A nanobody against a bacterial DUF4279 domain-containing protein

An arginine sits in a loop beside the strands that make up most of this site, offering a binder both its charge and its backbone. It belongs to the target, a bacterial DUF4279 domain-containing protein. Every structure and binding change here is a computational prediction rather than an observation.

Target sequence: MGTVSETSVGLRFFGDDLNPDEITIKLGCEATIGVQKGGTWLTAKGATKIARTGSWRRHTPRLSPGDLDRQIELLLSQMSDDLGIWNDLTSRFQADIFTGLFLKDQNEGISLSPLTLVAIGSRGLKLDLDIYSSERE

Starting nanobody: QVQLQESGGGLVQPGGSLRLSCAASGSFLSDYTVGWYRQVPGKERELVATISFRDSTKFADSARGRFTISRGNAKNTVYLQMNNLKPEDTAVYYCWSVLFGFGDFATWGQGTQVTVSS

Co-folded model of the target and the binder:
Amino acid sequence: MGTVSETSVGLRFFGDDLNPDEITIKLGCEATIGVQKGGTWLTAKGATKIARTGSWRRHTPRLSPGDLDRQIELLLSQMSDDLGIWNDLTSRFQADIFTGLFLKDQNEGISLSPLTLVAIGSRGLKLDLDIYSSERE
Amino acid sequence: QVQLQESGGGLVQPGGSLRLSCAASGSFLSDYTVGWYRQVPGKERELVATISFRDSTKFADSARGRFTISRGNAKNTVYLQMNNLKPEDTAVYYCWSVLFGFGDFATWGQGTQVTVSS
């Protein structure tokens, strides 16, 4: 059985009261994308949109072959390991580890170690899996 | 955050060809959908071509059959090959990128002028 062909991993926080600078300072890590509620951004069509909630998002590079354990470890290693800080943030904001699973074949799999699962759970983080089938089919 | 730089624009005769480049700094573009818009002064931007984070390509009707879009060997560059250029292709060409999984936040380049005239 083959491992999922490619994986992407990110960390996301959302909330109407979210100030991206607070997240950056408390975690000790810059966002890839951060916006307060009411902030604006440009879309690929050139339109200006207004954020309906605040968000703080950090991305790590896609891996081929996929390896969520490695990517989640790398991502979290760049940030505070103080669970008090994490539980403060995740009790106030919606938060997840967001993953993209990009399949090449019809039947590919991926595993998460107990250590990774504890790291996610102890921080109060949800794990989101966004699974993409092979475009060849 | 990725930063984008376009190059390859210029003056060309009708029927000629140009290859535009969109080069990223700060990250690879492999997790990004990348595309090209063009803008004639006084008009809205027009989508020309995209290459998705999964390498699927799409083209505007005006570009189909004449233009191709591809990623370079280094994962930080995307090319727009424009063949059989026409005067109506004259515009400023902008590349943009959107990171997979993080909404529709786009990063835009500064633009490169393409002029097709006899």

Numbering is sequential along each chain. At the start, the binder's CDR1 and CDR2 both meet that arginine, Arg62, while CDR3 lies across the target's strands.

1. What changing Phe100 to Leu in CDR3 does, basically, is reduce predicted binding. The parent's ring rests against target Ser8, Phe98, Gly100, Phe102 and Tyr132. The variant cannot be placed reliably, but leucine may be too short to span this patch. Phe100 stays.

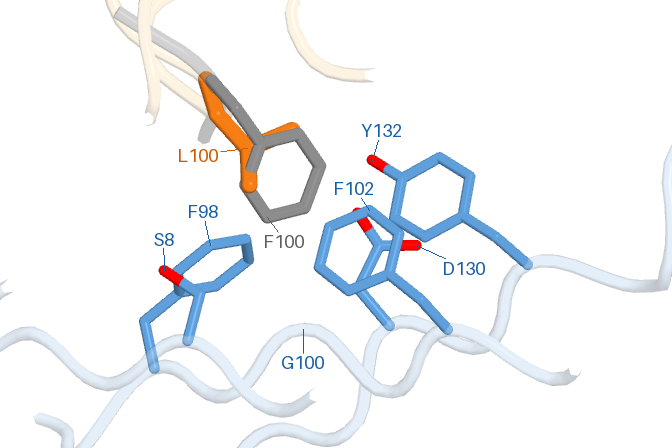
Phe100 to Leu, with the old side chain gray, the new one orange, and target residues including Phe98, Phe102 and Tyr132 blue. In every panel, a dashed line is a polar contact in that particular model; the discussion ignores those that don't recur across predictions.

2. Leu99 to Lys, in CDR3, appears highly detrimental to predicted binding. Leucine leans on target His59, and the variant has no dependable pose. The cost of partly burying a charge is a plausible reason.

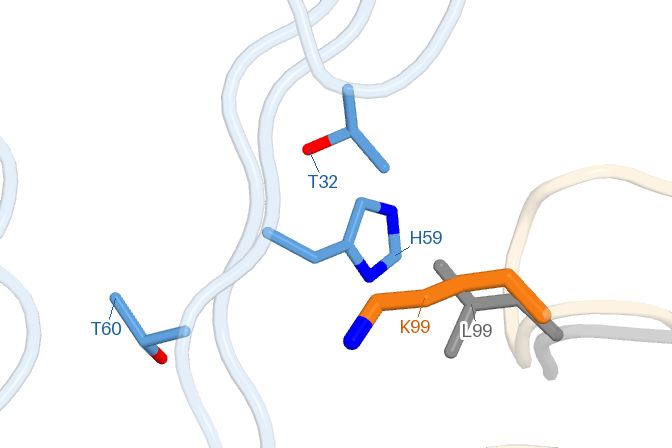
Leu99 to Lys, beside target Thr32, His59 and Thr60.

3. According to the prediction, the Asp104 to Val variant binds worse than the parent. This CDR3 aspartate hydrogen-bonds to target Trp41 and forms a salt bridge with target Lys49. Valine can do neither, which probably explains the loss, although its placement is uncertain.

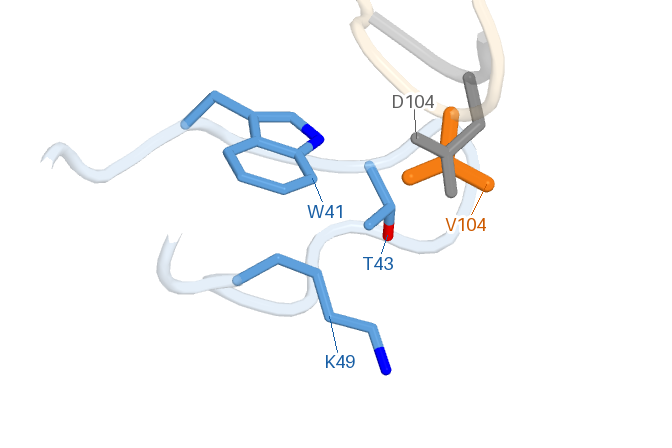
Asp104 to Val, with target Trp41, Thr43 and Lys49.

4. Following Ser52 to Tyr in CDR2 and Gly101 to Val in CDR3, the nanobody is expected to bind less tightly. The serine only grazes target Glu135, and the glycine target Arg12 and Phe98. Larger residues may not fit, but with two edits and no trustworthy pose, neither can be singled out.

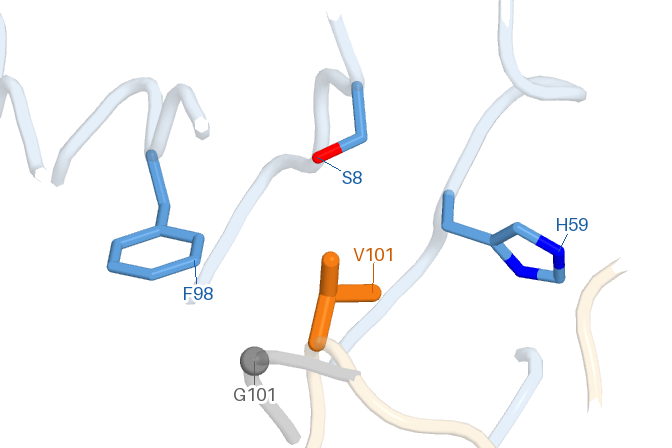
Gly101 to Val, near target Ser8, His59 and Phe98.

5. What Arg54 to Tyr does in CDR2 is weaken modelled binding. Arginine lies along target Phe102, Tyr132 and Glu135 and hydrogen-bonds to the target backbone at Leu103 and Ser133. The variant's arrangement is unresolved, but a rigid ring seems unlikely to reproduce those bonds.

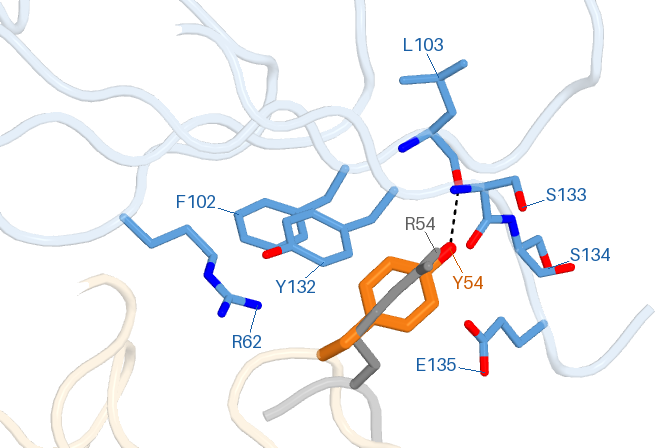
Arg54 to Tyr, with target Phe102, Leu103, Tyr132 and Ser133.

6. Asp31 to Arg, in CDR1, appears very damaging to computed binding. Aspartate hydrogen-bonds to target Ser8 and His59 and pairs with target Arg62. No reliable pose emerges, presumably because attraction to that arginine becomes repulsion.

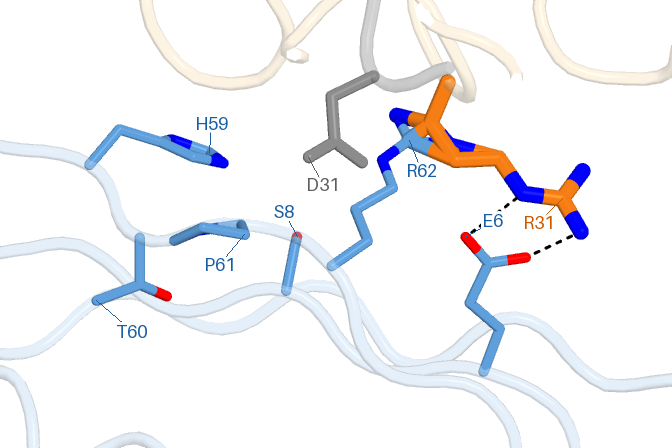
Asp31 to Arg, beside target Ser8, His59 and Arg62.

7. The prediction has the Phe100 to Arg variant binding better than the parent. Arginine keeps the packing against target Phe98, Phe102 and Tyr132, and adds a hydrogen bond to target Ser8 and a salt bridge to target Asp130. Its long stem apparently serves the aromatic patch while its charged tip finds polar partners, outweighing the nearby positive charge of target Arg62. This becomes the parent.

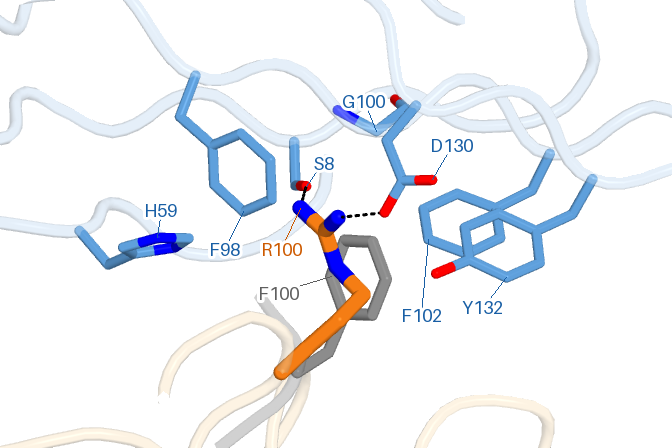
Phe100 to Arg, with target Ser8, Phe98, Asp130 and Tyr132.

8. Following Arg54 to Asn in CDR2 and Ala106 to Leu in CDR3, binding is predicted to be much weaker. Asparagine only brushes the target, giving up arginine's packing on target Tyr132 and bond to the Ser133 backbone. Leucine touches target Leu42, Thr43 and Ala44 but lacks alanine's backbone pairing with Leu42, and binder Trp108 loses its hold on target Thr43 and Ala44. Either edit could be responsible.

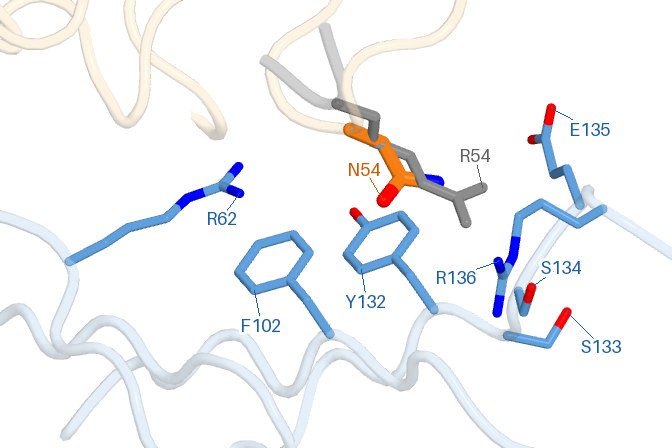
Arg54 to Asn, near target Arg62, Phe102, Tyr132 and Ser133.

9. What Asp31 to His does, basically, is cut predicted binding sharply. The parent's aspartate bonds to target Ser8, His59 and Arg62, while the variant cannot be positioned with confidence. Histidine can hydrogen-bond but has no negative charge, which suggests that the salt bridge matters.

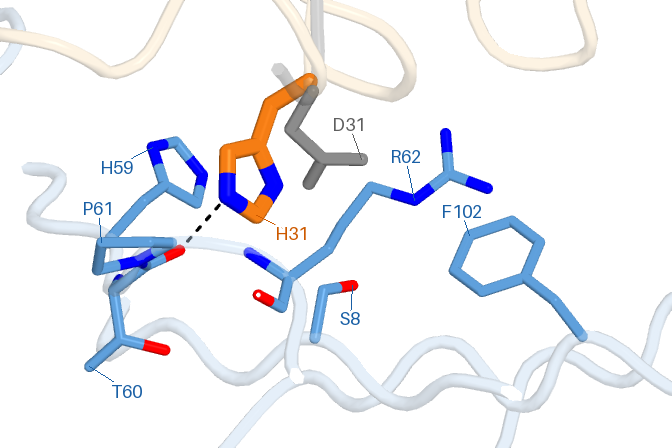
Asp31 to His, beside target Ser8, His59 and Arg62.

10. Phe105 to His, in CDR3, appears inconsequential for predicted binding. Histidine keeps the contact with target Trp41 but not Ile33. Elsewhere, binder Gln1 gains a bond to the backbone of target Gly34, and binder Tyr37 leaves target Ala44. A smaller ring seems adequate here, but the parent is retained.

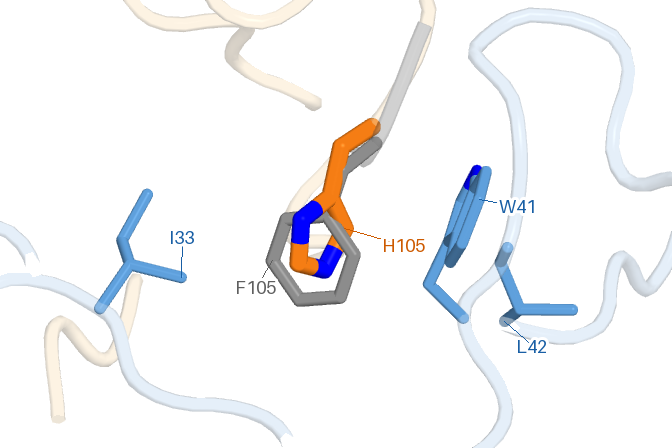
Phe105 to His, with target Ile33, Trp41 and Leu42.

11. According to the prediction, the CDR1 variant with Ser27 to Thr and Tyr32 to Ser binds better than the parent. Position 27 skims target Thr32 before and after, while binder position 32 loses its own faint contact there. Binder Val2 now meets target Thr32, and binder Ala106 meets target Ala44. The edited residues' contacts do not explain the gain, and neither edit can take the credit alone. Both are carried forward.

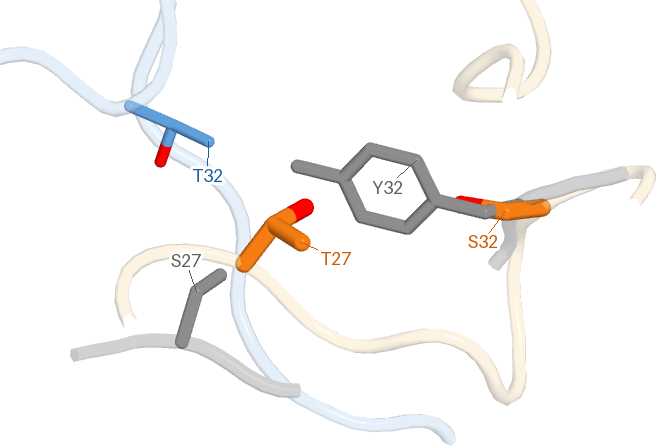
Ser27 to Thr and Tyr32 to Ser, with target Thr32.

12. Following Phe53 to Asp in CDR2, the nanobody is expected to hold the target less tightly. Its backbone bond to target Arg62 survives, but the packing on target Phe102 and Tyr132 goes, and binder Phe28 comes off target His59. Covering the aromatic pair seems worth more than another acid near the arginine.

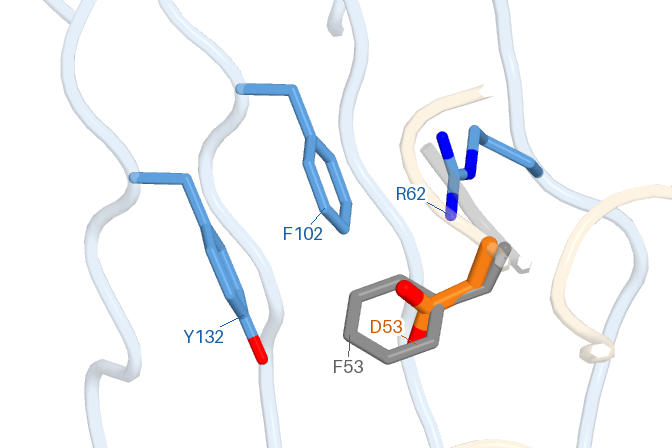
Phe53 to Asp, beside target Arg62, Phe102 and Tyr132.

13. What Phe28 to Leu and Asp31 to Phe do together in CDR1 is greatly reduce modelled binding. In the parent, Phe28 covers target His59, Thr60 and Pro61, and Asp31 engages target Ser8 and Arg62. The variant has no convincing pose. Losing the acid could suffice, given trials 6 and 9, so the leucine's effect is unknown.

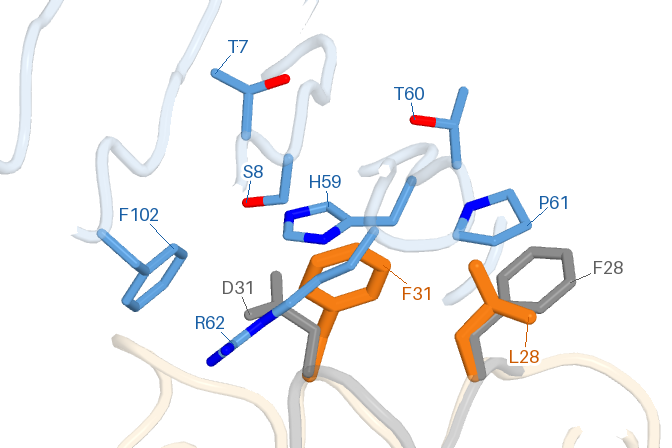
Asp31 to Phe and Phe28 to Leu, laid onto the parent's pose, with target Ser8, His59, Pro61 and Arg62.

14. Leu99 to Pro appears beneficial to predicted binding. Proline touches target Ile33 and His59 just as leucine does, but its CDR3 neighbours adjust. Binder Phe102 gains packing on target Thr32 and Arg58 and a backbone bond to target Arg57. Binder Arg100 loses contact with target Phe102 but escapes the like charge of target Arg62. Proline's restricted backbone may set the loop in a better-fitting shape. This is the new parent.

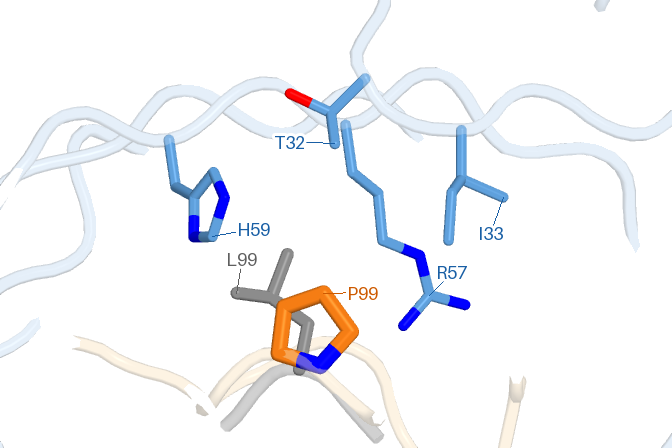
Leu99 to Pro, with target Thr32, Ile33, Arg57 and His59.

15. The prediction has the Asp31 to Gln variant binding worse than the parent. Glutamine keeps the bond to target Ser8, touches target His59 and bonds to the backbone of target Thr60. However, the salt bridge to target Arg62 disappears, as does binder Ser30's bond to that residue's backbone. Neutral contacts apparently cannot replace the charge pair.

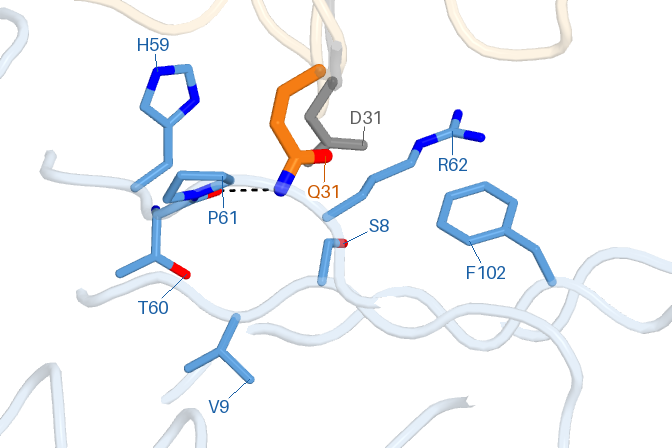
Asp31 to Gln, beside target Ser8, His59, Thr60 and Arg62.

16. Following Arg100 to Lys, the nanobody is predicted to bind about as tightly as the parent. Lysine retains the salt bridge to target Asp130 and the packing on target Tyr132, trades target Phe98 for Phe102, and drops the bond to target Ser8. A long, positive side chain therefore looks like the main requirement. Arg100 stays.

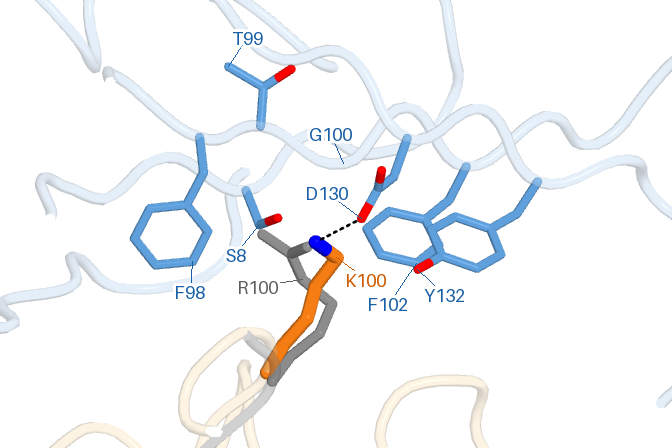
Arg100 to Lys, with target Phe98, Phe102, Asp130 and Tyr132.

17. Thr27 to Ser with Pro99 to Leu appears strongly detrimental to computed binding. In this parent, Thr27 hydrogen-bonds to target His59, whereas serine makes no lasting contact. Leucine keeps target His59 but loses Ile33. Binder Phe28 and Ser30 also lose their bonds to target His59 and Arg62, respectively. Trial 14 suggests that removing proline contributes, but the share of position 27 is not isolated. The parent stands.

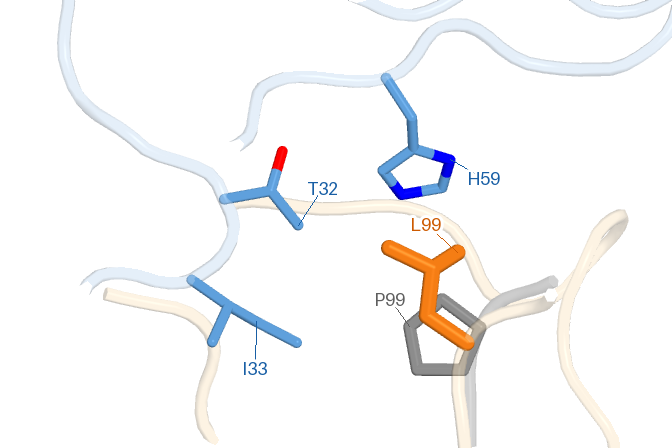
Pro99 to Leu, near target Thr32, Ile33 and His59.

The best design is the one from trial 14, carrying Ser27 to Thr, Tyr32 to Ser, Leu99 to Pro and Phe100 to Arg. It is predicted to bind far better than the start, and its interface is modelled with confidence.

Final sequence: QVQLQESGGGLVQPGGSLRLSCAASGTFLSDSTVGWYRQVPGKERELVATISFRDSTKFADSARGRFTISRGNAKNTVYLQMNNLKPEDTAVYYCWSVPRGFGDFATWGQGTQVTVSS

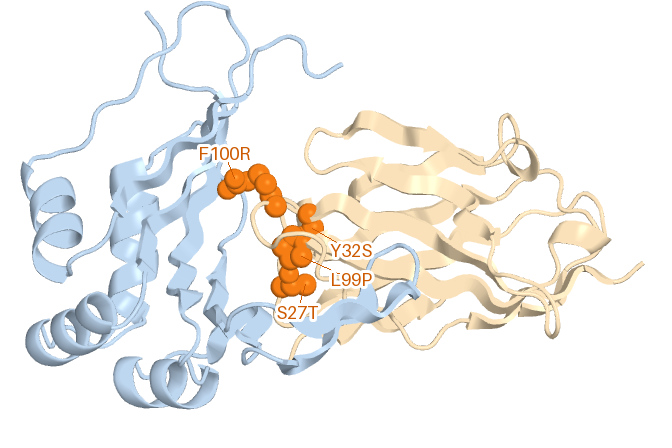
The final complex, with the target pale blue, the binder pale orange, and side chains that differ from the start as orange spheres.

Against this target, the predictions favor three charge pairs: binder Asp31 with target Arg62, binder Asp104 with target Lys49, and arginine or lysine at binder position 100 with target Asp130. In CDR2, they favor an aromatic residue at 53 over target Phe102 and Tyr132, and arginine at 54 reaching the backbone of target Ser133. They prefer proline at binder position 99, with binder Phe102 settled against target residues 57 to 59, and they favor binder Thr27 and Ser32 as a pair. Binder position 105 accepts phenylalanine or histidine.

The predictions argue most strongly against replacing the binder's acid at 31 or putting lysine at 99. They also disfavor leucine at 100, valine at 104, aspartate at 53 and tyrosine at 54. Added bulk at 52, 101 and 106 is suspect, although each is tried only alongside another edit.